The target was a HicB-like antitoxin of toxin-antitoxin system domain-containing protein from Secundilactobacillus, possibly a single domain of it.

Target sequence: MQRVVYPAIFDPTAVINHIQVTVPDVPSVKVLGTNNADAVSKASDAIGKALAKTTEVPVPSAPFELTVEAGQSINFIVLDLDEYRESAN

Starting minibinder sequence: NNNKKKEVKPSKELEELVEEFKKKAEEAKEILKKSKLSKEEREEIKNSLEDIINEIAEKLEESPGYYVEIPAEKVQAQQEIIKKLKELEKQ

Here is the predicted structure of the unmutated complex.
């Protein structure tokens, strides 16, 4: 089991009635959720799919290394990569 | 298909760690107003803030399906403290 953790930037101001999630350590990930729980779930799935075909994963950033703006927040996204690697192959 | 998704819940227990982080950052700002800080005092400030963030991440890793939100103002407070500590190291 390979469990990974990445900080994600949650922005409730980018799209009305949505939370935009970006993951600086996995730049291909950009999702929209309708609430925090939905945004976390979609970000986890997107990270898993993005990293499914990789054997090496990005080193997670510390939150103080991220650029965040007023009104935004950080959530840590935890996922089990093995679930995505099985479906990828 | 939504019934196949993993359940995701807010972690109210970890919200207390986020409040502790805020208190530590405020205390650090007061300490940094002093003109003389030892290397050990600067490292202690840096480490105490990093330790809380790492504890949040570790607890979330142990508790899949939970989350906790860290507002930008708390992150920015830490960033200002780290930036100031780095400036003092260059003196």

All structures and binding effects described here were computed, and none was measured in an experiment.

The first step made the mutation Y67M in a binder loop, where Tyr67 lay against the target's Asn36, Ala37 and Val40. The binder with Y67M was predicted to fall far short of the incumbent, the best design so far. It could not be placed reliably on the target, perhaps because a slender methionine covered this helical patch less well than a broad ring.

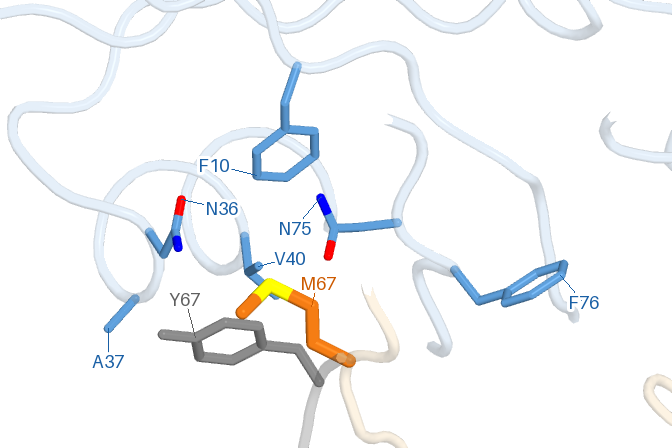
Y67M near the target's Asn36, Ala37 and Val40, with the old side chain gray, the new one orange and target residues blue. Only one of the repeated predictions is pictured each time, with dashes for its possible hydrogen bonds; the description keeps to bonds found in a majority of the models.

Step two, P71Y, replaced a loop proline that only grazed the target's Gln72 and Ser73. Grafting it onto the incumbent greatly loosened the modelled grip. No dependable binding arrangement emerged. Proline restricts the backbone, so it may have been shaping the loop despite its slight contact.

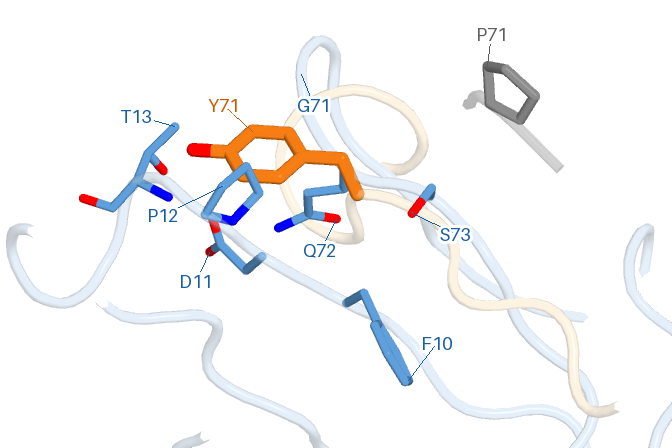
P71Y overlaid on the earlier pose, near the target's Gly71, Gln72 and Ser73.

Step three introduced A57F in the binder's second helix, where Ala57 touched the target's Phe76. Predicted binding after A57F was much weaker. The binder's position became uncertain, suggesting that a bulky, rigid ring was hard to accommodate here.

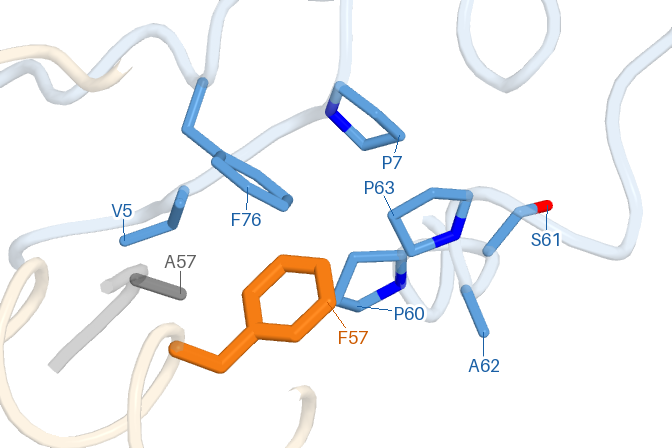
A57F among the target's Val5, Pro60, Pro63 and Phe76.

Step four changed the same alanine, the neighbor of target Phe76, with A57S. This binder was predicted to roughly match the incumbent, which was retained. Ser57 made no lasting contact and the binder shifted: its Ser11, Glu13 and Leu14 met the target's Val78, Val5 and Phe76, respectively, while its Val8 left Ala37 and Val40 and its Ile53 left Pro63. The gains may have offset the losses.

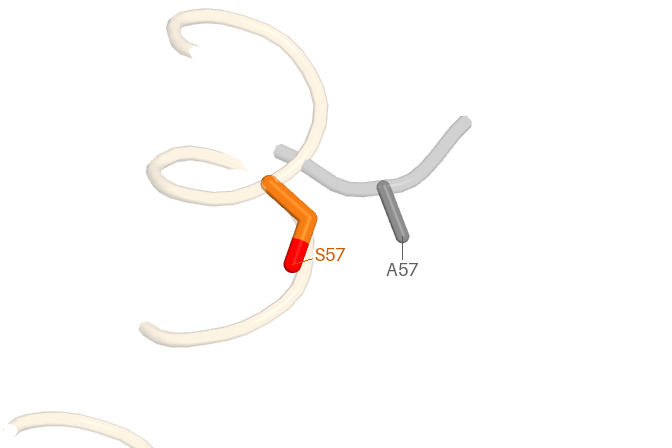
A57S with the old binder overlaid on the new pose and no target residue near enough to draw.

Step five combined V8T, A57I and P64E. The binder's Val8 had rested on the target's Ala37 and Val40, Ala57 on Phe76, and Pro64 on Arg3. Together the mutations sharply reduced the computed hold on the target, and no credible complex was found. Added polarity, crowding or a looser loop could each have contributed.

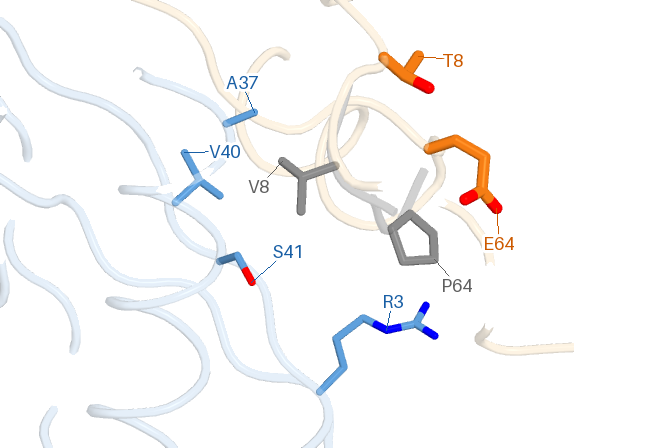
V8T and P64E overlaid on the earlier pose, with the target's Arg3, Ala37, Val40 and Ser41.

Step six placed V75W in the third helix, where Val75 nestled among the target's Pro63, Val68 and Ile74. Binding afterward was expected to be far weaker. The binder found no convincing seat, probably because tryptophan overfilled a hydrophobic hollow suited to valine.

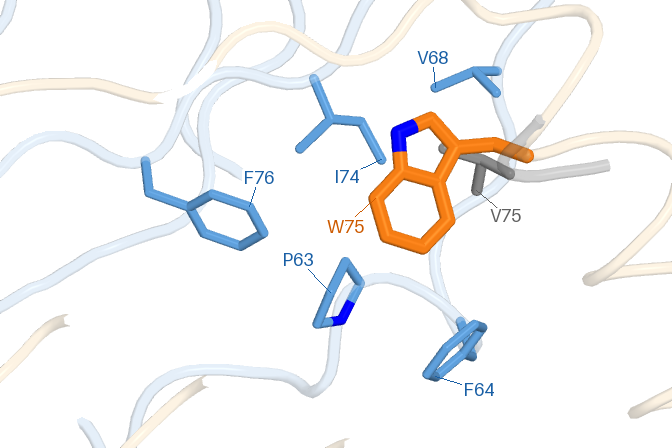
V75W among the target's Pro63, Phe64, Val68, Ile74 and Phe76.

Step seven was Q79F. The binder's Gln79 had leaned on the target's Phe64 and hydrogen-bonded to the backbone of Phe64 and Leu66. The variant was predicted to underperform the incumbent. Phe79 still touched Phe64, but its ring could not supply those hydrogen bonds, which had probably helped fix the helix in place. The binder moved, gaining a salt bridge from Glu13 to target Arg3 and contacts with Val5 and Val78, but losing those made by its Val8 and between its Ile53 and target Pro63.

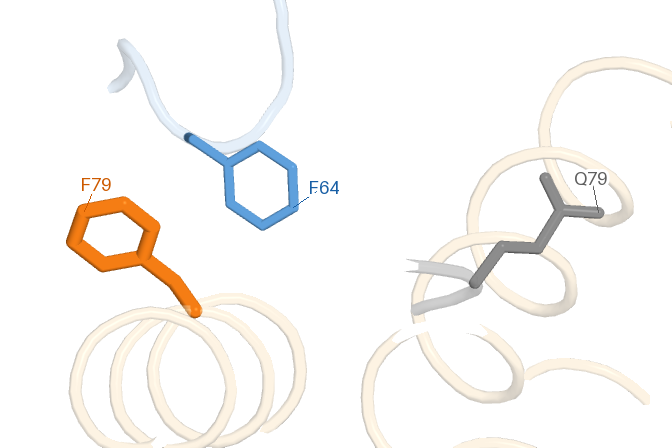
Q79F beside the target's Phe64, with the old binder overlaid on the new pose.

Step eight made E61K in the second helix. Glu61 had touched the target's Arg3 and Val5, with a backbone hydrogen bond to Arg3. Grafting E61K onto the incumbent improved its predicted grip, and the variant became the new incumbent. Lys61 kept the hydrogen bond and the Val5 contact but no longer lay against Arg3. A backbone bond can survive a change of side chain, though these contacts did not explain the gain.

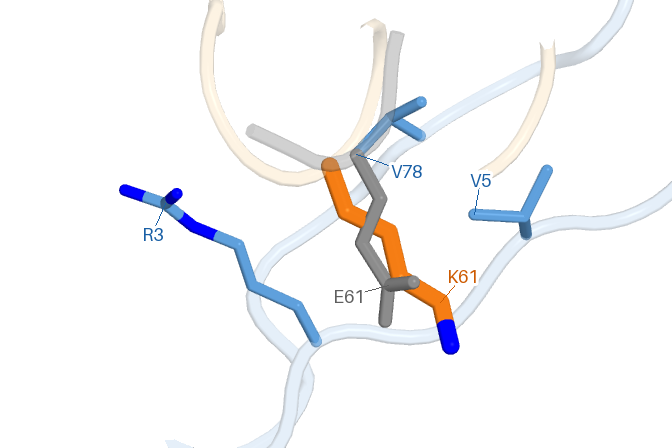
E61K with the target's Arg3, Val5 and Val78.

Step nine introduced Q78E in the third helix, where Gln78 bordered the target's Phe64. Computed binding after Q78E was weaker. Glu78 kept the same contact; a negative charge beside the aromatic ring may have carried a cost, at least in this version of the binder.

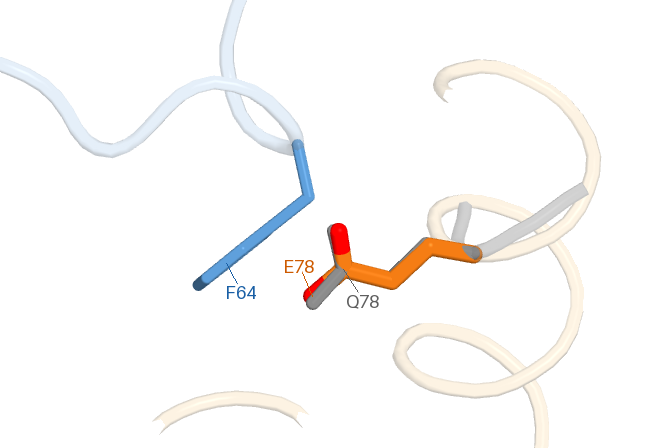
Q78E beside the target's Phe64.

Step ten joined L60S, Q78T and Q79I. The binder's Leu60 had covered the target's Phe76, while both glutamines touched Phe64 and Gln79 bonded to the backbone of Phe64 and Leu66. This binder was predicted to trail the incumbent badly. Its placement was unresolved. It had given up both a hydrophobic side chain and a hydrogen-bonding amide, so no single mutation could be blamed.

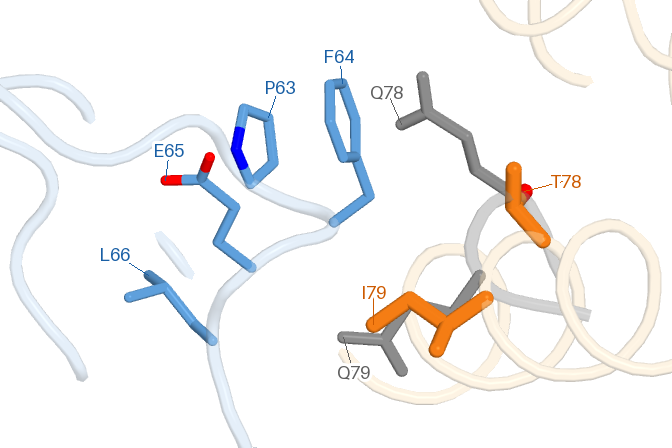
Q78T and Q79I near the target's Pro63, Phe64, Glu65 and Leu66.

Step eleven, E62K, altered a second-helix glutamate that merely brushed the target's Arg3. Adding it tightened the modelled grip, and it was carried forward with E61K. Lys62 was just as peripheral, so direct contact offered no explanation. The target's net negative charge may have favored a less acidic binder, which would also fit E61K.

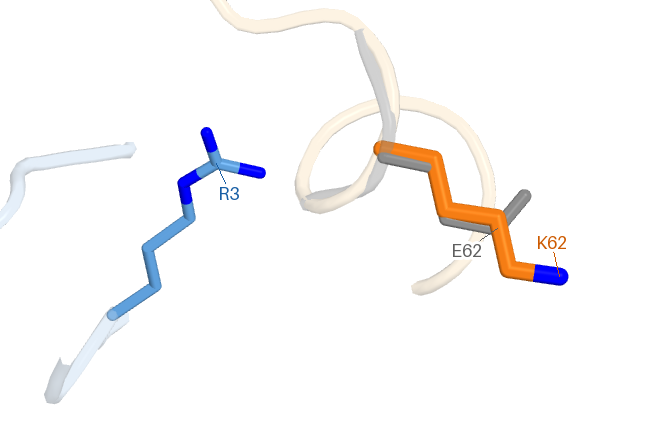
E62K near the target's Arg3.

Step twelve combined A25L, Q76L and Q78E. Ala25, in the first helix, had no regular contact with the target; Gln76 hydrogen-bonded to the backbone of target Val68, and Gln78 touched Phe64. Predicted binding was stronger, and all three mutations entered the incumbent. Leu76 traded the hydrogen bond for hydrophobic contact with Val68, Glu78 stayed beside Phe64, and Leu25 remained off the interface. The binder's Glu73 now touched the target's Ala70 and bonded to the backbone of Gly71, while its Ile70 left Phe76. Since Q78E alone had been unfavorable, its companions plausibly outweighed it or changed its surroundings, but neither was tested separately.

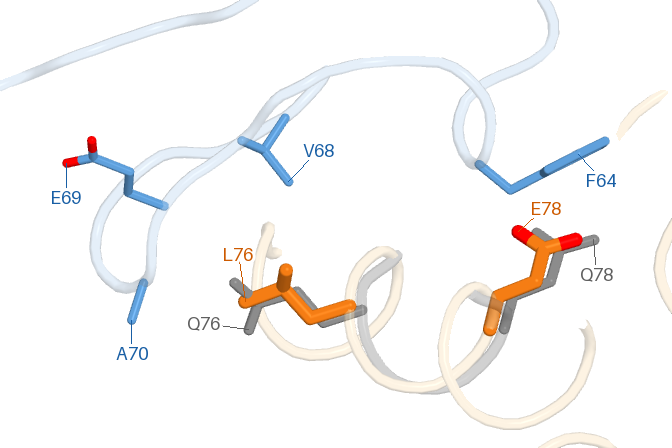
Q76L and Q78E with the target's Phe64, Val68, Glu69 and Ala70.

Step thirteen brought together A57F, P64K and E78Y. By then the binder's Ala57 only skimmed the target's Val5, Pro64 lay on Arg3 and Val78, and Glu78 adjoined Phe64. The variant was predicted to bind far less well than the incumbent. Phe57 reached the target's Val5, Pro60 and Phe76, Lys64 scarcely met Arg3, and Tyr78 stayed on Phe64. New backbone bonds formed to target Arg3 and Phe76, but the binder's Ile53 and Ile56 lost Phe76, and its Tyr67 lost Ala37. The ring at 57 may have displaced its neighbors, consistent with step three, although the other mutations could have contributed.

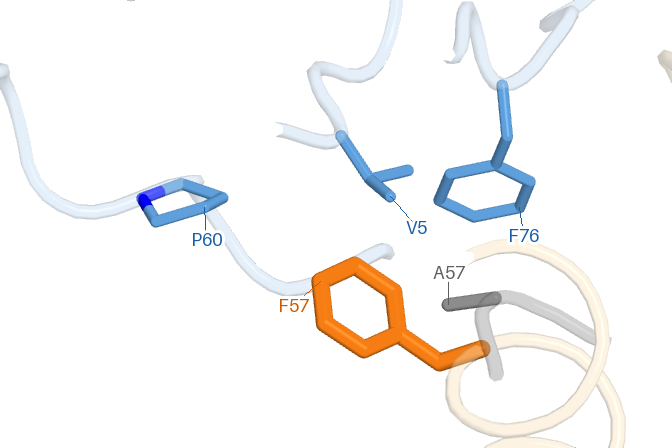
A57F with the target's Val5, Pro60 and Phe76.

Step fourteen revisited Y67M, with Tyr67 still spanning the target's Asn36, Ala37 and Val40. Grafting it onto the present incumbent loosened the computed grip. This time a complex could be modelled, in which Met67 touched only Asn36. Nearby binder residues gained contact with target Asn75 and Phe76, but binder Glu69 lost its hydrogen bond to Asn36, and Ile53 lost Phe76. The tyrosine apparently both covered the patch and positioned its loop.

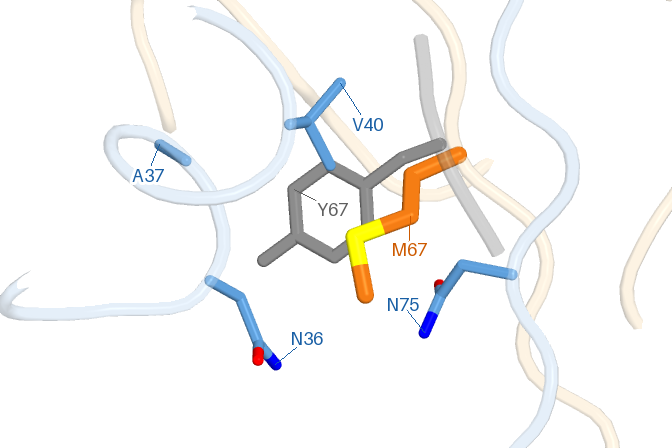
Y67M with the target's Asn36, Ala37, Val40 and Asn75.

Step fifteen made I70F at a loop residue whose backbone hydrogen-bonded to that of the target's Ile74. Binding after I70F was predicted to be much weaker. Phe70 preserved the bond and added contact with the target's Ile74 and Phe76, yet binder Glu69 again lost its bond to Asn36. The larger side chain may have strained the loop, costing more than the added contact repaid.

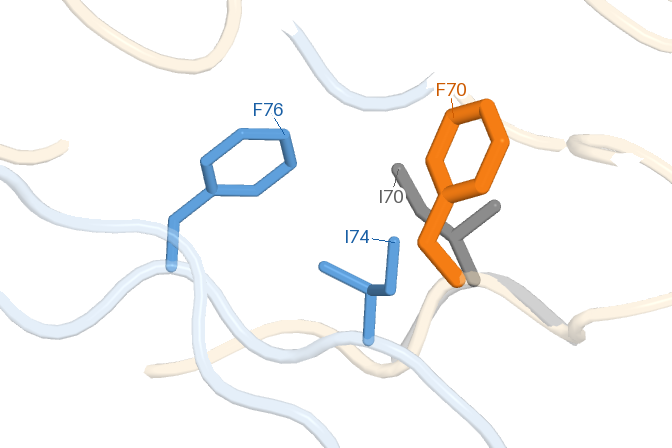
I70F beside the target's Ile74 and Phe76.

Step sixteen tried A57K, where the alanine lay just within reach of the target's Val5. The binder with A57K was expected to perform about as well as the incumbent, and the mutation was not adopted. Lys57 rested against target Phe76. Its flexible chain could presumably bend to fit where a rigid ring had not.

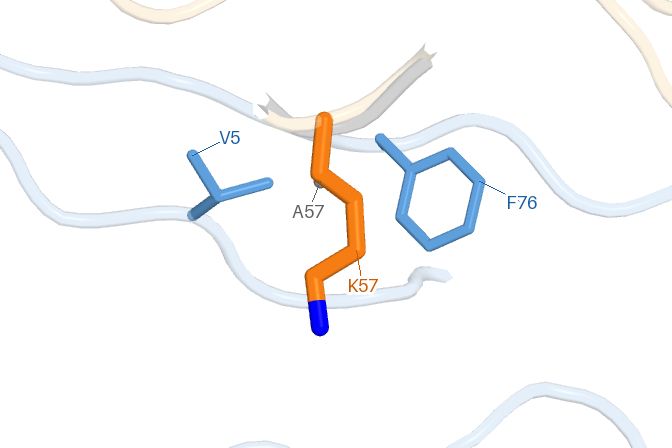
A57K with the target's Val5 and Phe76.

The best design overall was the one from step twelve, carrying A25L, E61K, E62K, Q76L and Q78E. It was predicted to bind far better than the starting design, through a confidently modelled interface.

Final sequence: NNNKKKEVKPSKELEELVEEFKKKLEEAKEILKKSKLSKEEREEIKNSLEDIINEIAEKLKKSPGYYVEIPAEKVLAEQEIIKKLKELEKQ

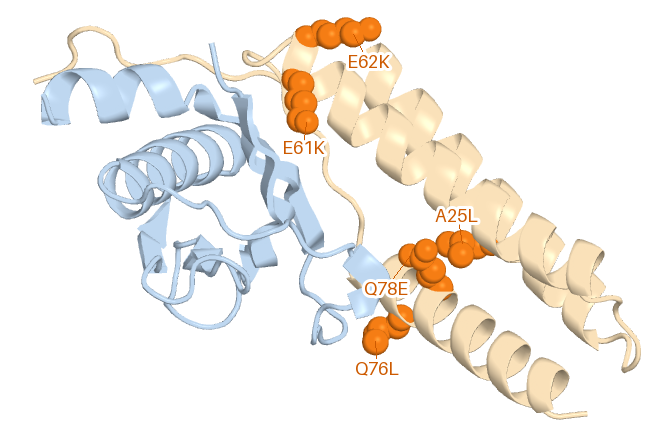
The whole final complex, with the target pale blue, the binder pale orange and side chains that differ from the start as orange spheres.

For this target, the predictions favored closely fitted hydrophobic side chains, located by hydrogen bonds to the target's backbone. The binder's Ile53, Ile56 and Leu60 covered target Phe76, a compact Val75 met Pro63 and Val68, and Leu76, adopted as part of a group, also met Val68. The binder's Tyr67, helped by Val8, provided broad cover for the helix bearing Ala37 and Val40. At target Phe64, which binder Ile82 also touched, the preference was for a hydrogen-bonding glutamine at position 79.

The models also favored preserving the binder's loop, with Glu69 bonded to target Asn36 and Ser73, Pro71 in place, and the backbones of Ile70 and Ala72 paired with target Ile74 and Gln72. Lysine was preferred to glutamate at binder positions 61 and 62, while position 57 tolerated alanine, serine or lysine. The changes to avoid, on these predictions, were methionine at 67, glutamate introduced alone at 78, and aromatic rings at 57, 70, 71, 75 or 79, even where they added contact.